# Side-chain choices in a minibinder for a TetR family regulator

The starting design is an 86-residue minibinder that lays its second and third helices against a mostly helical surface of its target, a TetR family transcriptional regulator from Mycobacteriaceae. All structures and binding effects here are computed, not measured.

The target sequence: MASTNGDRRGPGRPPNPQRARERQRTLTEAAALEFAEKGYHKASITDITQRAGAGRGTFYLYFDTKRDALDAVIDSYFQRTLAAVNDTSDLSGNAGDFEQHLRTVFTRLFDMLDNSPEIMQVILREGLLDSAMTKRMFGILDLIESVNIIIIEQARVDGTITSAVDATFLAHAITGLSMAATLKAVRGELTGDAREAYIDSFIELVRSITTIPPALANS

The starting binder: MDEFEKELEEIKEEFKDDITVAGEALLKLLYKAYMMKLDGEESGDIKELFLSIQKLIKGVLEKNPDSEETQKIVKVMDKHADLFLN

Predicted structure:
């Protein structure tokens, strides 16, 4: 078991930015677990700091209140979602595999849910009733849709999408179905074979909208 | 109105109804990144978003190298990169 005895930090020592980010991340993760297990109102700052292996003074270096810790928990999920969708490394130099990108994004989103299911429980219980957090969530959805619009138009330019489907509508549909998948997964649905079947059905739906059958395209 | 915001609006006005769907989406992404900075969002998150936009627009320009729309968006983005990377 690792000891913390050698990691002493006196008052007034300049913070190491990387260590400060690591400690805030640890506190945010501990808060997520406490909020998911006990609910927001029953979770205490003491419980959070004990789980993080930190003192109460360390908590107040990063958060003024328990509510600030809740906001950080919810924000961490939104930032990871944005990063998962914004990673277009599989599109650079090769715009021919729009379907593979959709599968990759689904895999990333399901991995996030599998690794941190407590965060979505906190979001559903506490986050959507707060107007500031709701505004932030809608802003992230707008960014996701804008990225999808660009990807769809690139796929049209390279011939992967041959239909006249409206790019904005398709982006809305992709985003909406992804949100529905997330909600099903939170309820314990979409595991194992059911998850793969859902992704396959989603891809088939998108393909049916984005391609004109060869016989009709040559008519 | 900030110089960055004004320059994005100038591009939108210059092309008006001739702006492509991809170009409008790129302008929206850049505007949102700017609004995140004004709202005091985490600097690492803003930097990550901006780098993603740079990669996306590079792909758009590669497929349409003569696009005046895309070239102008790239110029504004590069001119103001320090707002997002620092």

At the center, the binder's Ala25, Leu26 and Leu29 on helix 2 and Leu56 on helix 3 cover a largely hydrophobic target patch made of Leu143, Ser146, Val147, Ile149 and Ile150. Salt bridges surround it, joining binder Lys32, Glu41 and Lys63 to target Asp142, Arg136 and Asp158, respectively. Each variant is made from the best design so far, called the template, and compared with it.

Mutating Leu56 to Trp has a strongly unfavorable predicted effect on binding. The leucine rests against target Val147 and Ile150, whereas the tryptophan variant has no reliable placement on the target. The large indole probably needs more room than the gap between the helices offers.

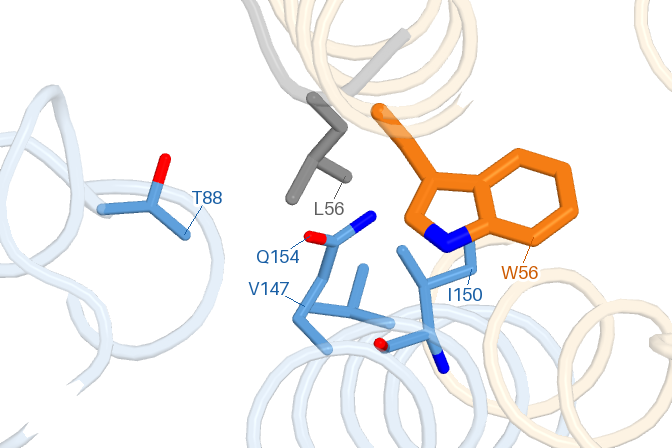
Binder Leu56 to Trp, with the old side chain in gray, the new one in orange, and target Thr88, Val147, Ile150 and Gln154 in blue. The close-ups each come from a single predicted structure, whose polar contacts are dashed; the description keeps to bonds found in a majority of the models.

The Lys55 to Leu variant shows reduced predicted binding. This helix 3 lysine has no consistent partner on the target, yet replacing it leaves the binder's position uncertain. The contacts do not explain the loss.

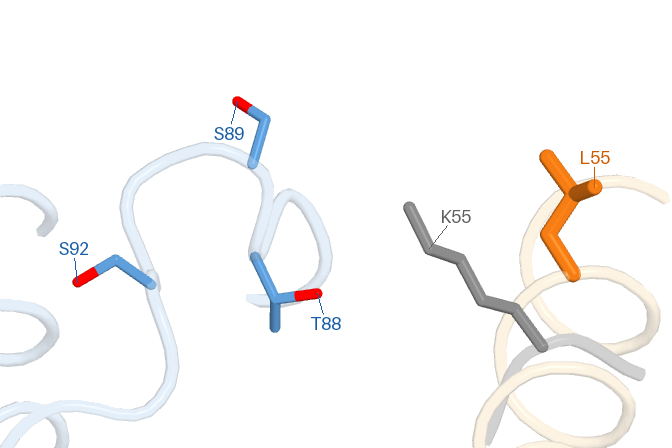
Binder Lys55 to Leu, with target Thr88, Ser89 and Ser92.

Changing Leu29 to Pro brings a large loss in computed affinity. Leu29 lies across target Leu143, Ser146 and Val147, and with proline no convincing complex forms. Proline offers less hydrophobic surface and cannot donate a backbone hydrogen bond, so it likely disturbs helix 2 as well as the contact.

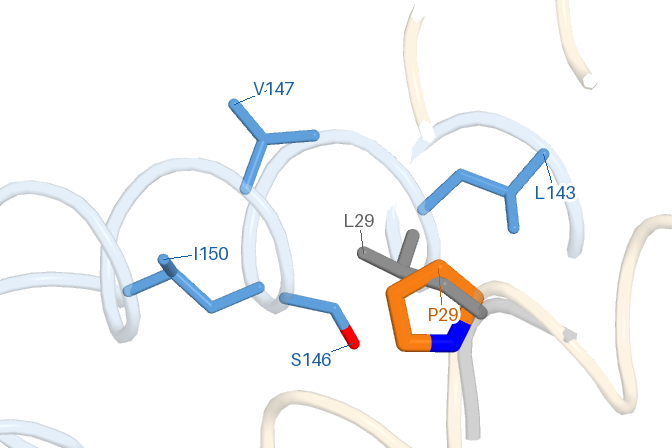
Binder Leu29 to Pro, with target Leu143, Ser146, Val147 and Ile150.

Together, Asp45 to Leu and Val60 to Asn have an unfavorable effect on modelled binding. In the template, loop residue Asp45 sits near the like-charged target Asp75, and Val60 on helix 3 touches target Gln154. The variant cannot be placed with confidence. One mutation removes a possible repulsion while the other puts a poor helix former in place of a nonpolar contact, and their effects cannot be separated.

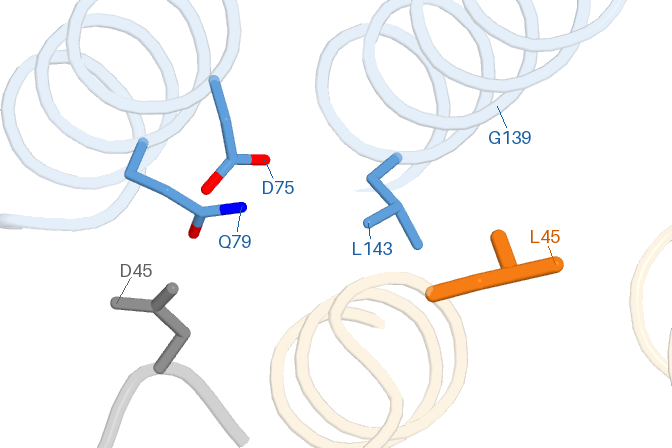
Binder Asp45 to Leu, with target Asp75, Gln79, Gly139 and Leu143.

The Lys63 to Trp variant shows sharply reduced predicted binding. From helix 3, Lys63 leans on target Gln154 and pairs with Asp158. Tryptophan is bulky and cannot make that salt bridge, which may be why the variant finds no settled position.

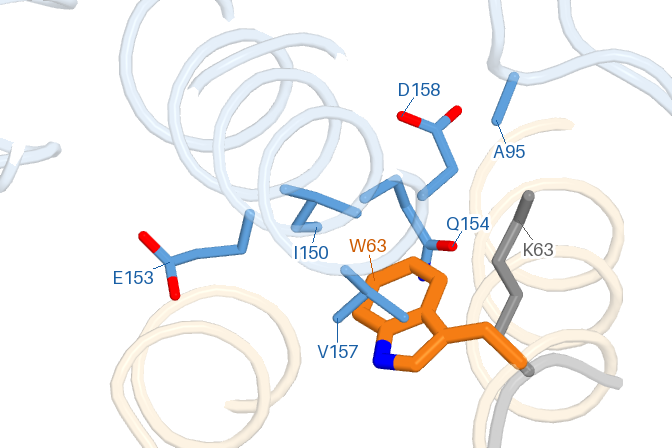
Binder Lys63 to Trp, with target residues including Glu153, Gln154, Val157 and Asp158.

Leu56 to Tyr gives a large loss in expected affinity. The leucine's fit against target Val147 and Ile150 again gives way to an uncertain complex. Taken with the tryptophan result, this suggests that the site has little tolerance for a rigid aromatic ring.

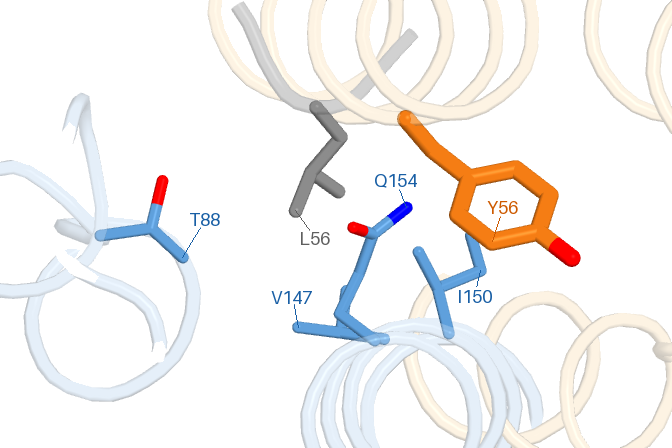
Binder Leu56 to Tyr, with target Thr88, Val147, Ile150 and Gln154.

For Gly59 to Asp, the predicted effect on binding is about neutral. The glycine, on helix 3, only grazes target Gln154. With aspartate the binder shifts on the target, but the new side chain finds no lasting partner, so it seems to be tolerated without adding anything. The template stays as it is.

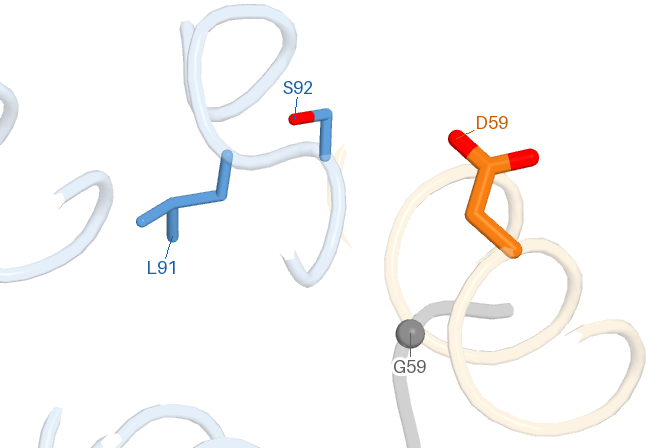
Binder Gly59 to Asp, with target Leu91 and Ser92.

The Lys28 to Tyr variant shows much weaker computed binding. Lys28 on helix 2 just brushes target Ser146, and the tyrosine variant has no well-defined binding position. So light a contact does not explain so large a drop, though a stiff ring might crowd a spot where a flexible lysine can bend away.

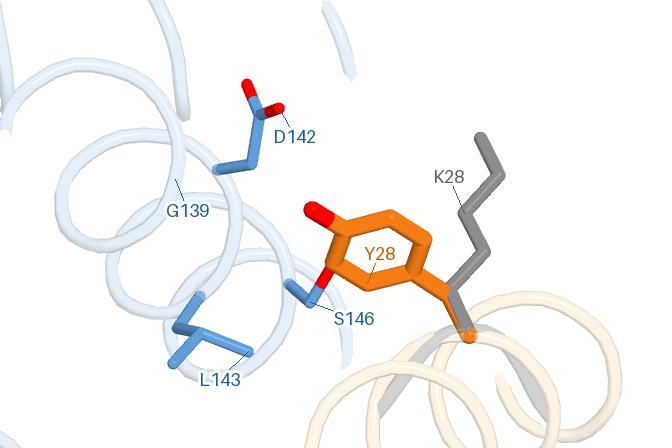
Binder Lys28 to Tyr, with target Gly139, Asp142, Leu143 and Ser146.

Val21 to Leu causes a steep loss in predicted affinity. The valine, on helix 2, sits against target Glu153, and the leucine variant cannot be reliably placed. Leucine has only one more carbon, but it reaches farther from the backbone and may hold the two helices apart.

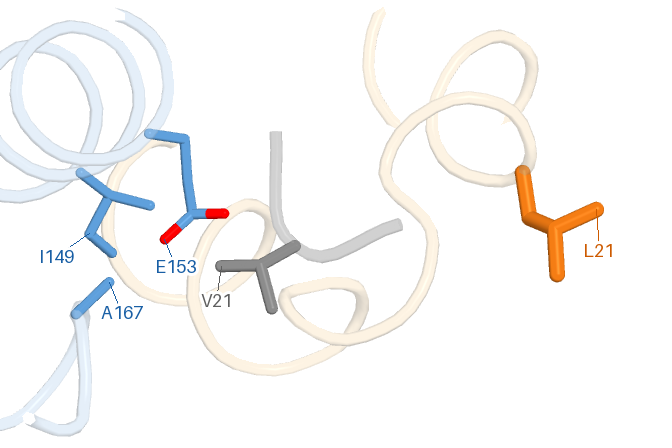
Binder Val21 to Leu, with target Ile149, Glu153 and Ala167.

The modelled effect of Lys55 to Arg on binding is unfavorable. The lysine has no steady target contact to lose, yet the complex becomes uncertain, as it does with leucine. Arginine keeps the positive charge, so charge alone cannot account for both results, and the cause remains unclear.

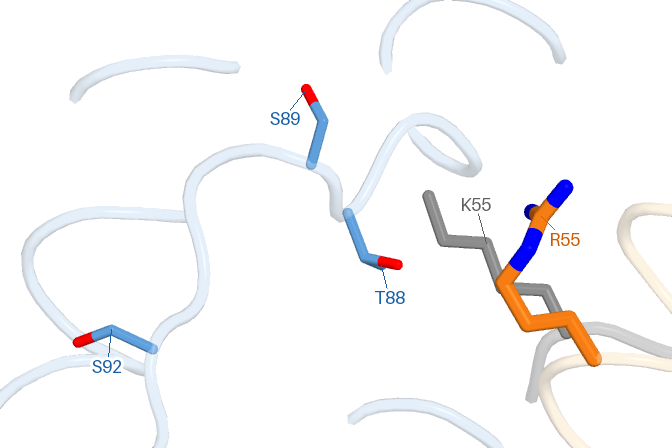
Binder Lys55 to Arg, with target Thr88, Ser89 and Ser92.

The Asp45 to Phe variant shows improved predicted binding. Where the binder's loop held a negative charge near target Asp75, a neutral ring now rests on Asp75 and Gln79. Helix 2 also gains contacts: Lys32 presses against target Asp142, Met36 meets target Leu143, and Asp39 forms a salt bridge with target Lys135. Relief of repulsion and added packing probably both contribute. This variant becomes the template.

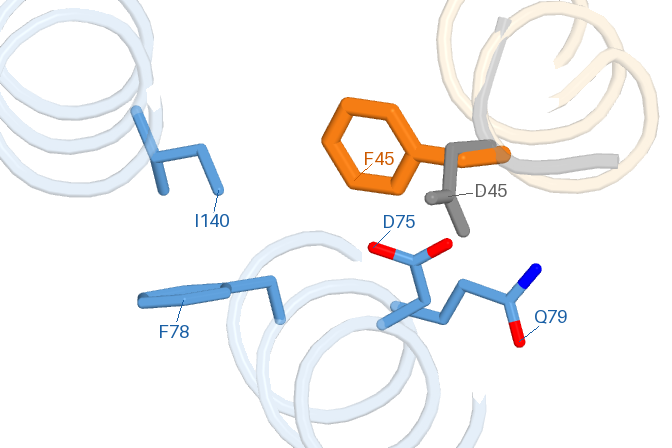
Binder Asp45 to Phe, with target Asp75, Phe78, Gln79 and Ile140.

Combining Ala25 to Gly with Leu26 to Phe brings a large loss in computed affinity. In the template, both helix 2 residues touch target Ile150, and Ala25 also touches Ile149. The variant has no dependable fit. Glycine removes a methyl group and tends to loosen a helix, while phenylalanine adds rigid bulk, so either or both could be responsible.

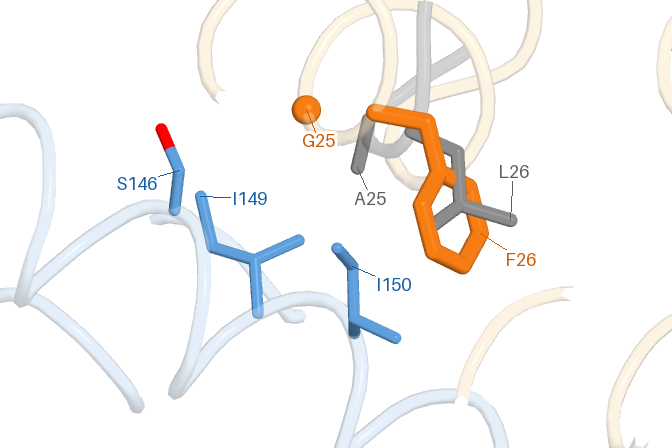
Binder Ala25 to Gly and Leu26 to Phe, with target Ser146, Ile149 and Ile150.

Ser52 to Lys is predicted to be very unfavorable for binding. This helix 3 serine is linked to target Asn86 by a backbone hydrogen bond, and with lysine the binder's placement is unresolved. The chains approach closely here, likely leaving too little room for a long, charged side chain.

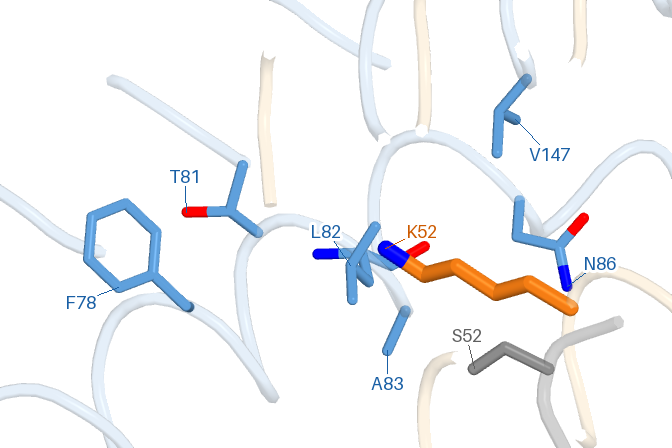
Binder Ser52 to Lys, with target residues including Leu82, Asn86 and Val147.

The variant carrying Leu56 to Ala and Lys63 to Glu shows greatly reduced modelled binding. On the template's helix 3, Leu56 touches target Asn86, Val147 and Ile150, while Lys63 lies against target Gln154 and pairs with Asp158. No clear binding position survives. Alanine would leave a gap over the hydrophobic patch, and glutamate would turn an attraction into a repulsion, but the share of each is unknown.

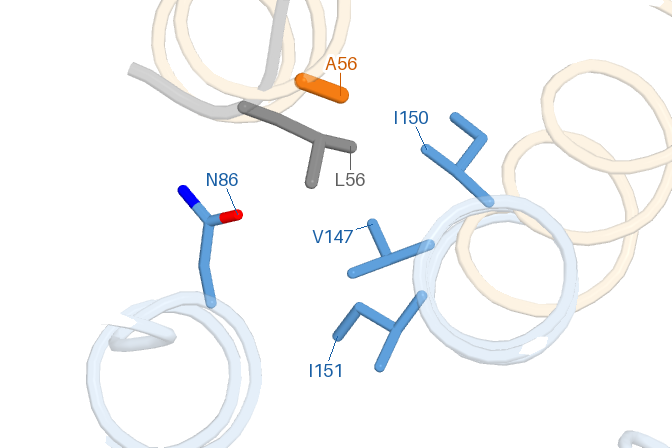
Binder Leu56 to Ala, with target Asn86, Val147, Ile150 and Ile151.

Leu56 to Trp, now made on the Phe45 template, again gives a large loss in predicted affinity. The leucine's contacts with target Asn86, Val147 and Ile150 are not replaced by any credible arrangement. The improved loop apparently does nothing to make room for an indole on helix 3.

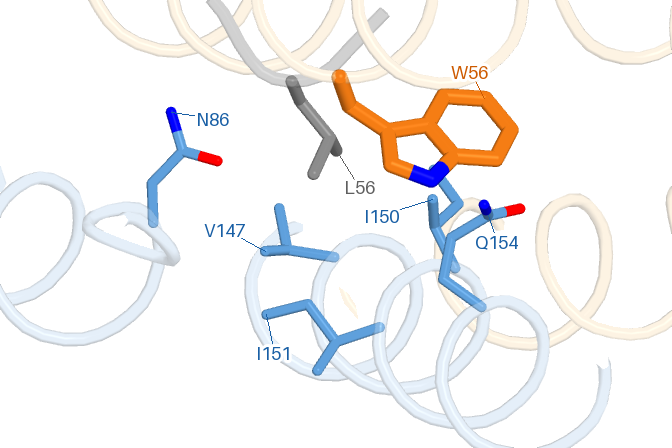
Binder Leu56 to Trp, with target Asn86, Val147, Ile150, Ile151 and Gln154.

The computed effect of Leu26 to Met on binding is strongly favorable. Both side chains reach from helix 2 to target Ile150, and the contacts change elsewhere. Binder Asn64 gains a hydrogen bond to target Gln154, and binder Lys32 moves its packing from target Asp142 to Gly139. The binder's Ser52 loses its backbone hydrogen bond with target Asn86, and its Lys63 no longer presses on target Asp158.

Unbranched, flexible methionine may mold around the isoleucine and let the helices settle better, although the contacts alone do not explain the size of the gain. Met26 joins Phe45 in the template.

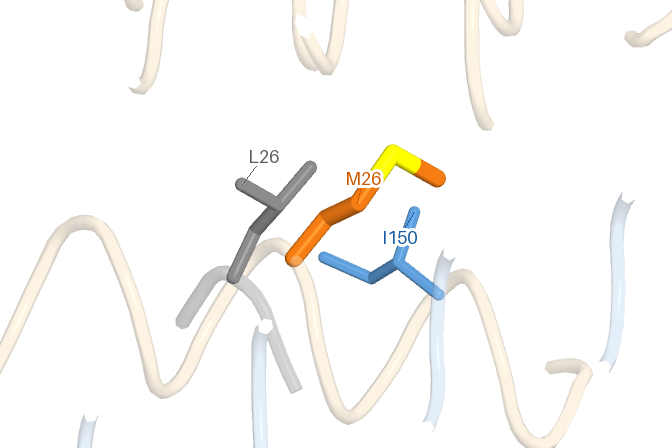
Binder Leu26 to Met, with target Ile150.

The variant with Phe45 to Asp and Leu56 to Val shows reduced predicted binding. In this template, the loop's Phe45 touches target Gln79, Leu82 and Ile140, of which aspartate keeps only Gln79. On helix 3, the shorter valine retains target Ile150 but loses Val147. Both mutations give up hydrophobic contact, so both may contribute, and neither is kept.

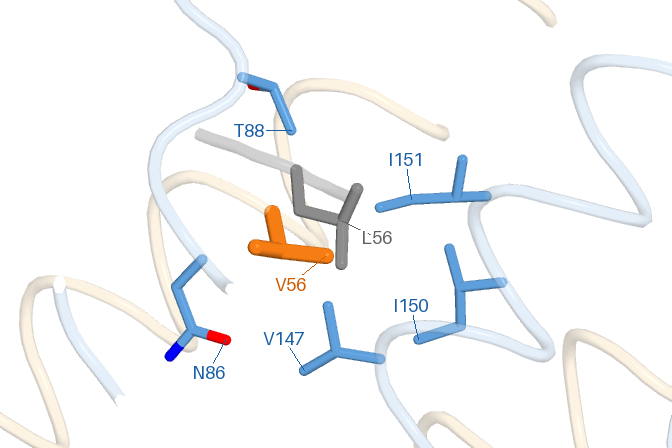
Binder Leu56 to Val, with target Asn86, Thr88, Val147, Ile150 and Ile151.

Pairing Leu29 to Phe with Glu42 to Leu yields a gain in expected affinity. On helix 2, Phe29 covers the same target residues as the leucine, Leu143, Ser146 and Val147, with a broader side chain. In the loop, Glu42 has no consistent partner, while Leu42 lightly skims target Asp75, Arg136, Ile140 and Leu143.

Elsewhere, binder Ala25 trades target Ile150 for Ser146, and binder Lys32 and Met36 gain packing against target Asp142 and Gly139, respectively. Binder Glu41 loses its salt bridge to target Arg136, and binder Leu56 loses touch with target Val147. Fuller coverage of the patch or the removal of a negative charge near target Asp75 could explain the gain, but neither mutation is tested alone. Both are carried forward.

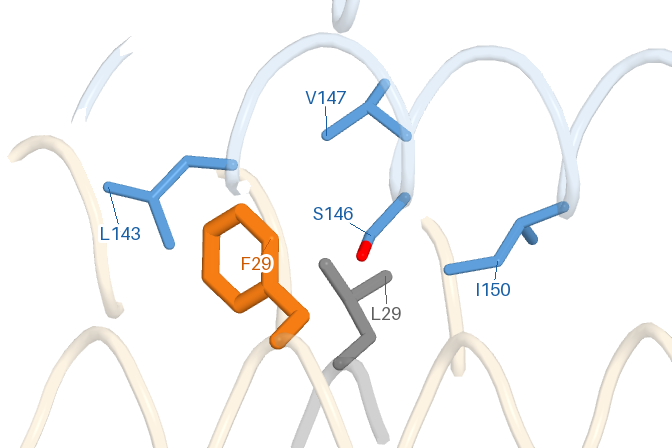
Binder Leu29 to Phe, with target Leu143, Ser146, Val147 and Ile150.

The best design overall carries Leu26 to Met, Leu29 to Phe, Glu42 to Leu and Asp45 to Phe. Its predicted binding is far better than that of the starting design, and its interface is modelled with confidence.

Its sequence: MDEFEKELEEIKEEFKDDITVAGEAMLKFLYKAYMMKLDGELSGFIKELFLSIQKLIKGVLEKNPDSEETQKIVKVMDKHADLFLN

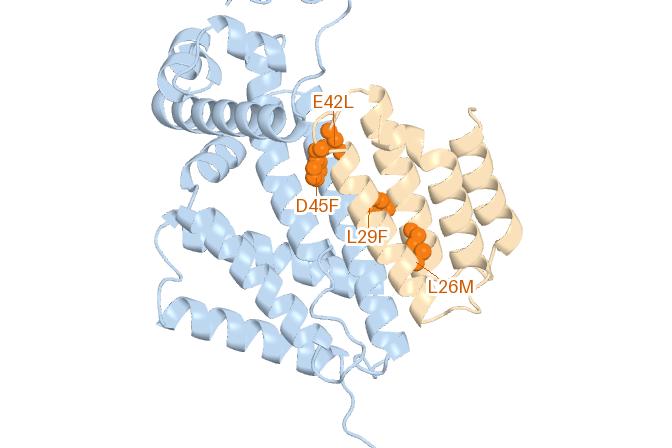
The whole final complex, with the target in pale blue, the binder in pale orange, and the side chains that differ from the start as orange spheres.

Against this target, the predictions favor carefully sized nonpolar side chains over the stretch from Leu143 to Ile151. On the binder, that means a flexible methionine at 26 and a leucine at 56, both against target Ile150, with small Ala25 alongside and compact Val21 against target Glu153. Position 29 takes a substantial hydrophobic residue, either leucine or phenylalanine. In the binder's loop, phenylalanine at 45, reaching target Gln79 and Leu82, is preferred to aspartate, while the evidence for Leu42 comes only in combination with Phe29.

Around that center, the predictions favor complementary polar partners. In the best design, binder Lys32 and Lys63 pair with target Asp142 and Asp158, binder Asp39 pairs with target Lys135, and binder Asn64 hydrogen-bonds to target Gln154.

The modelled results argue against tryptophan or tyrosine at binder position 56, proline at 29, leucine at 21, tyrosine at 28, lysine at 52 and tryptophan at 63. They also favor keeping Lys55, even though it has no steady partner on the target.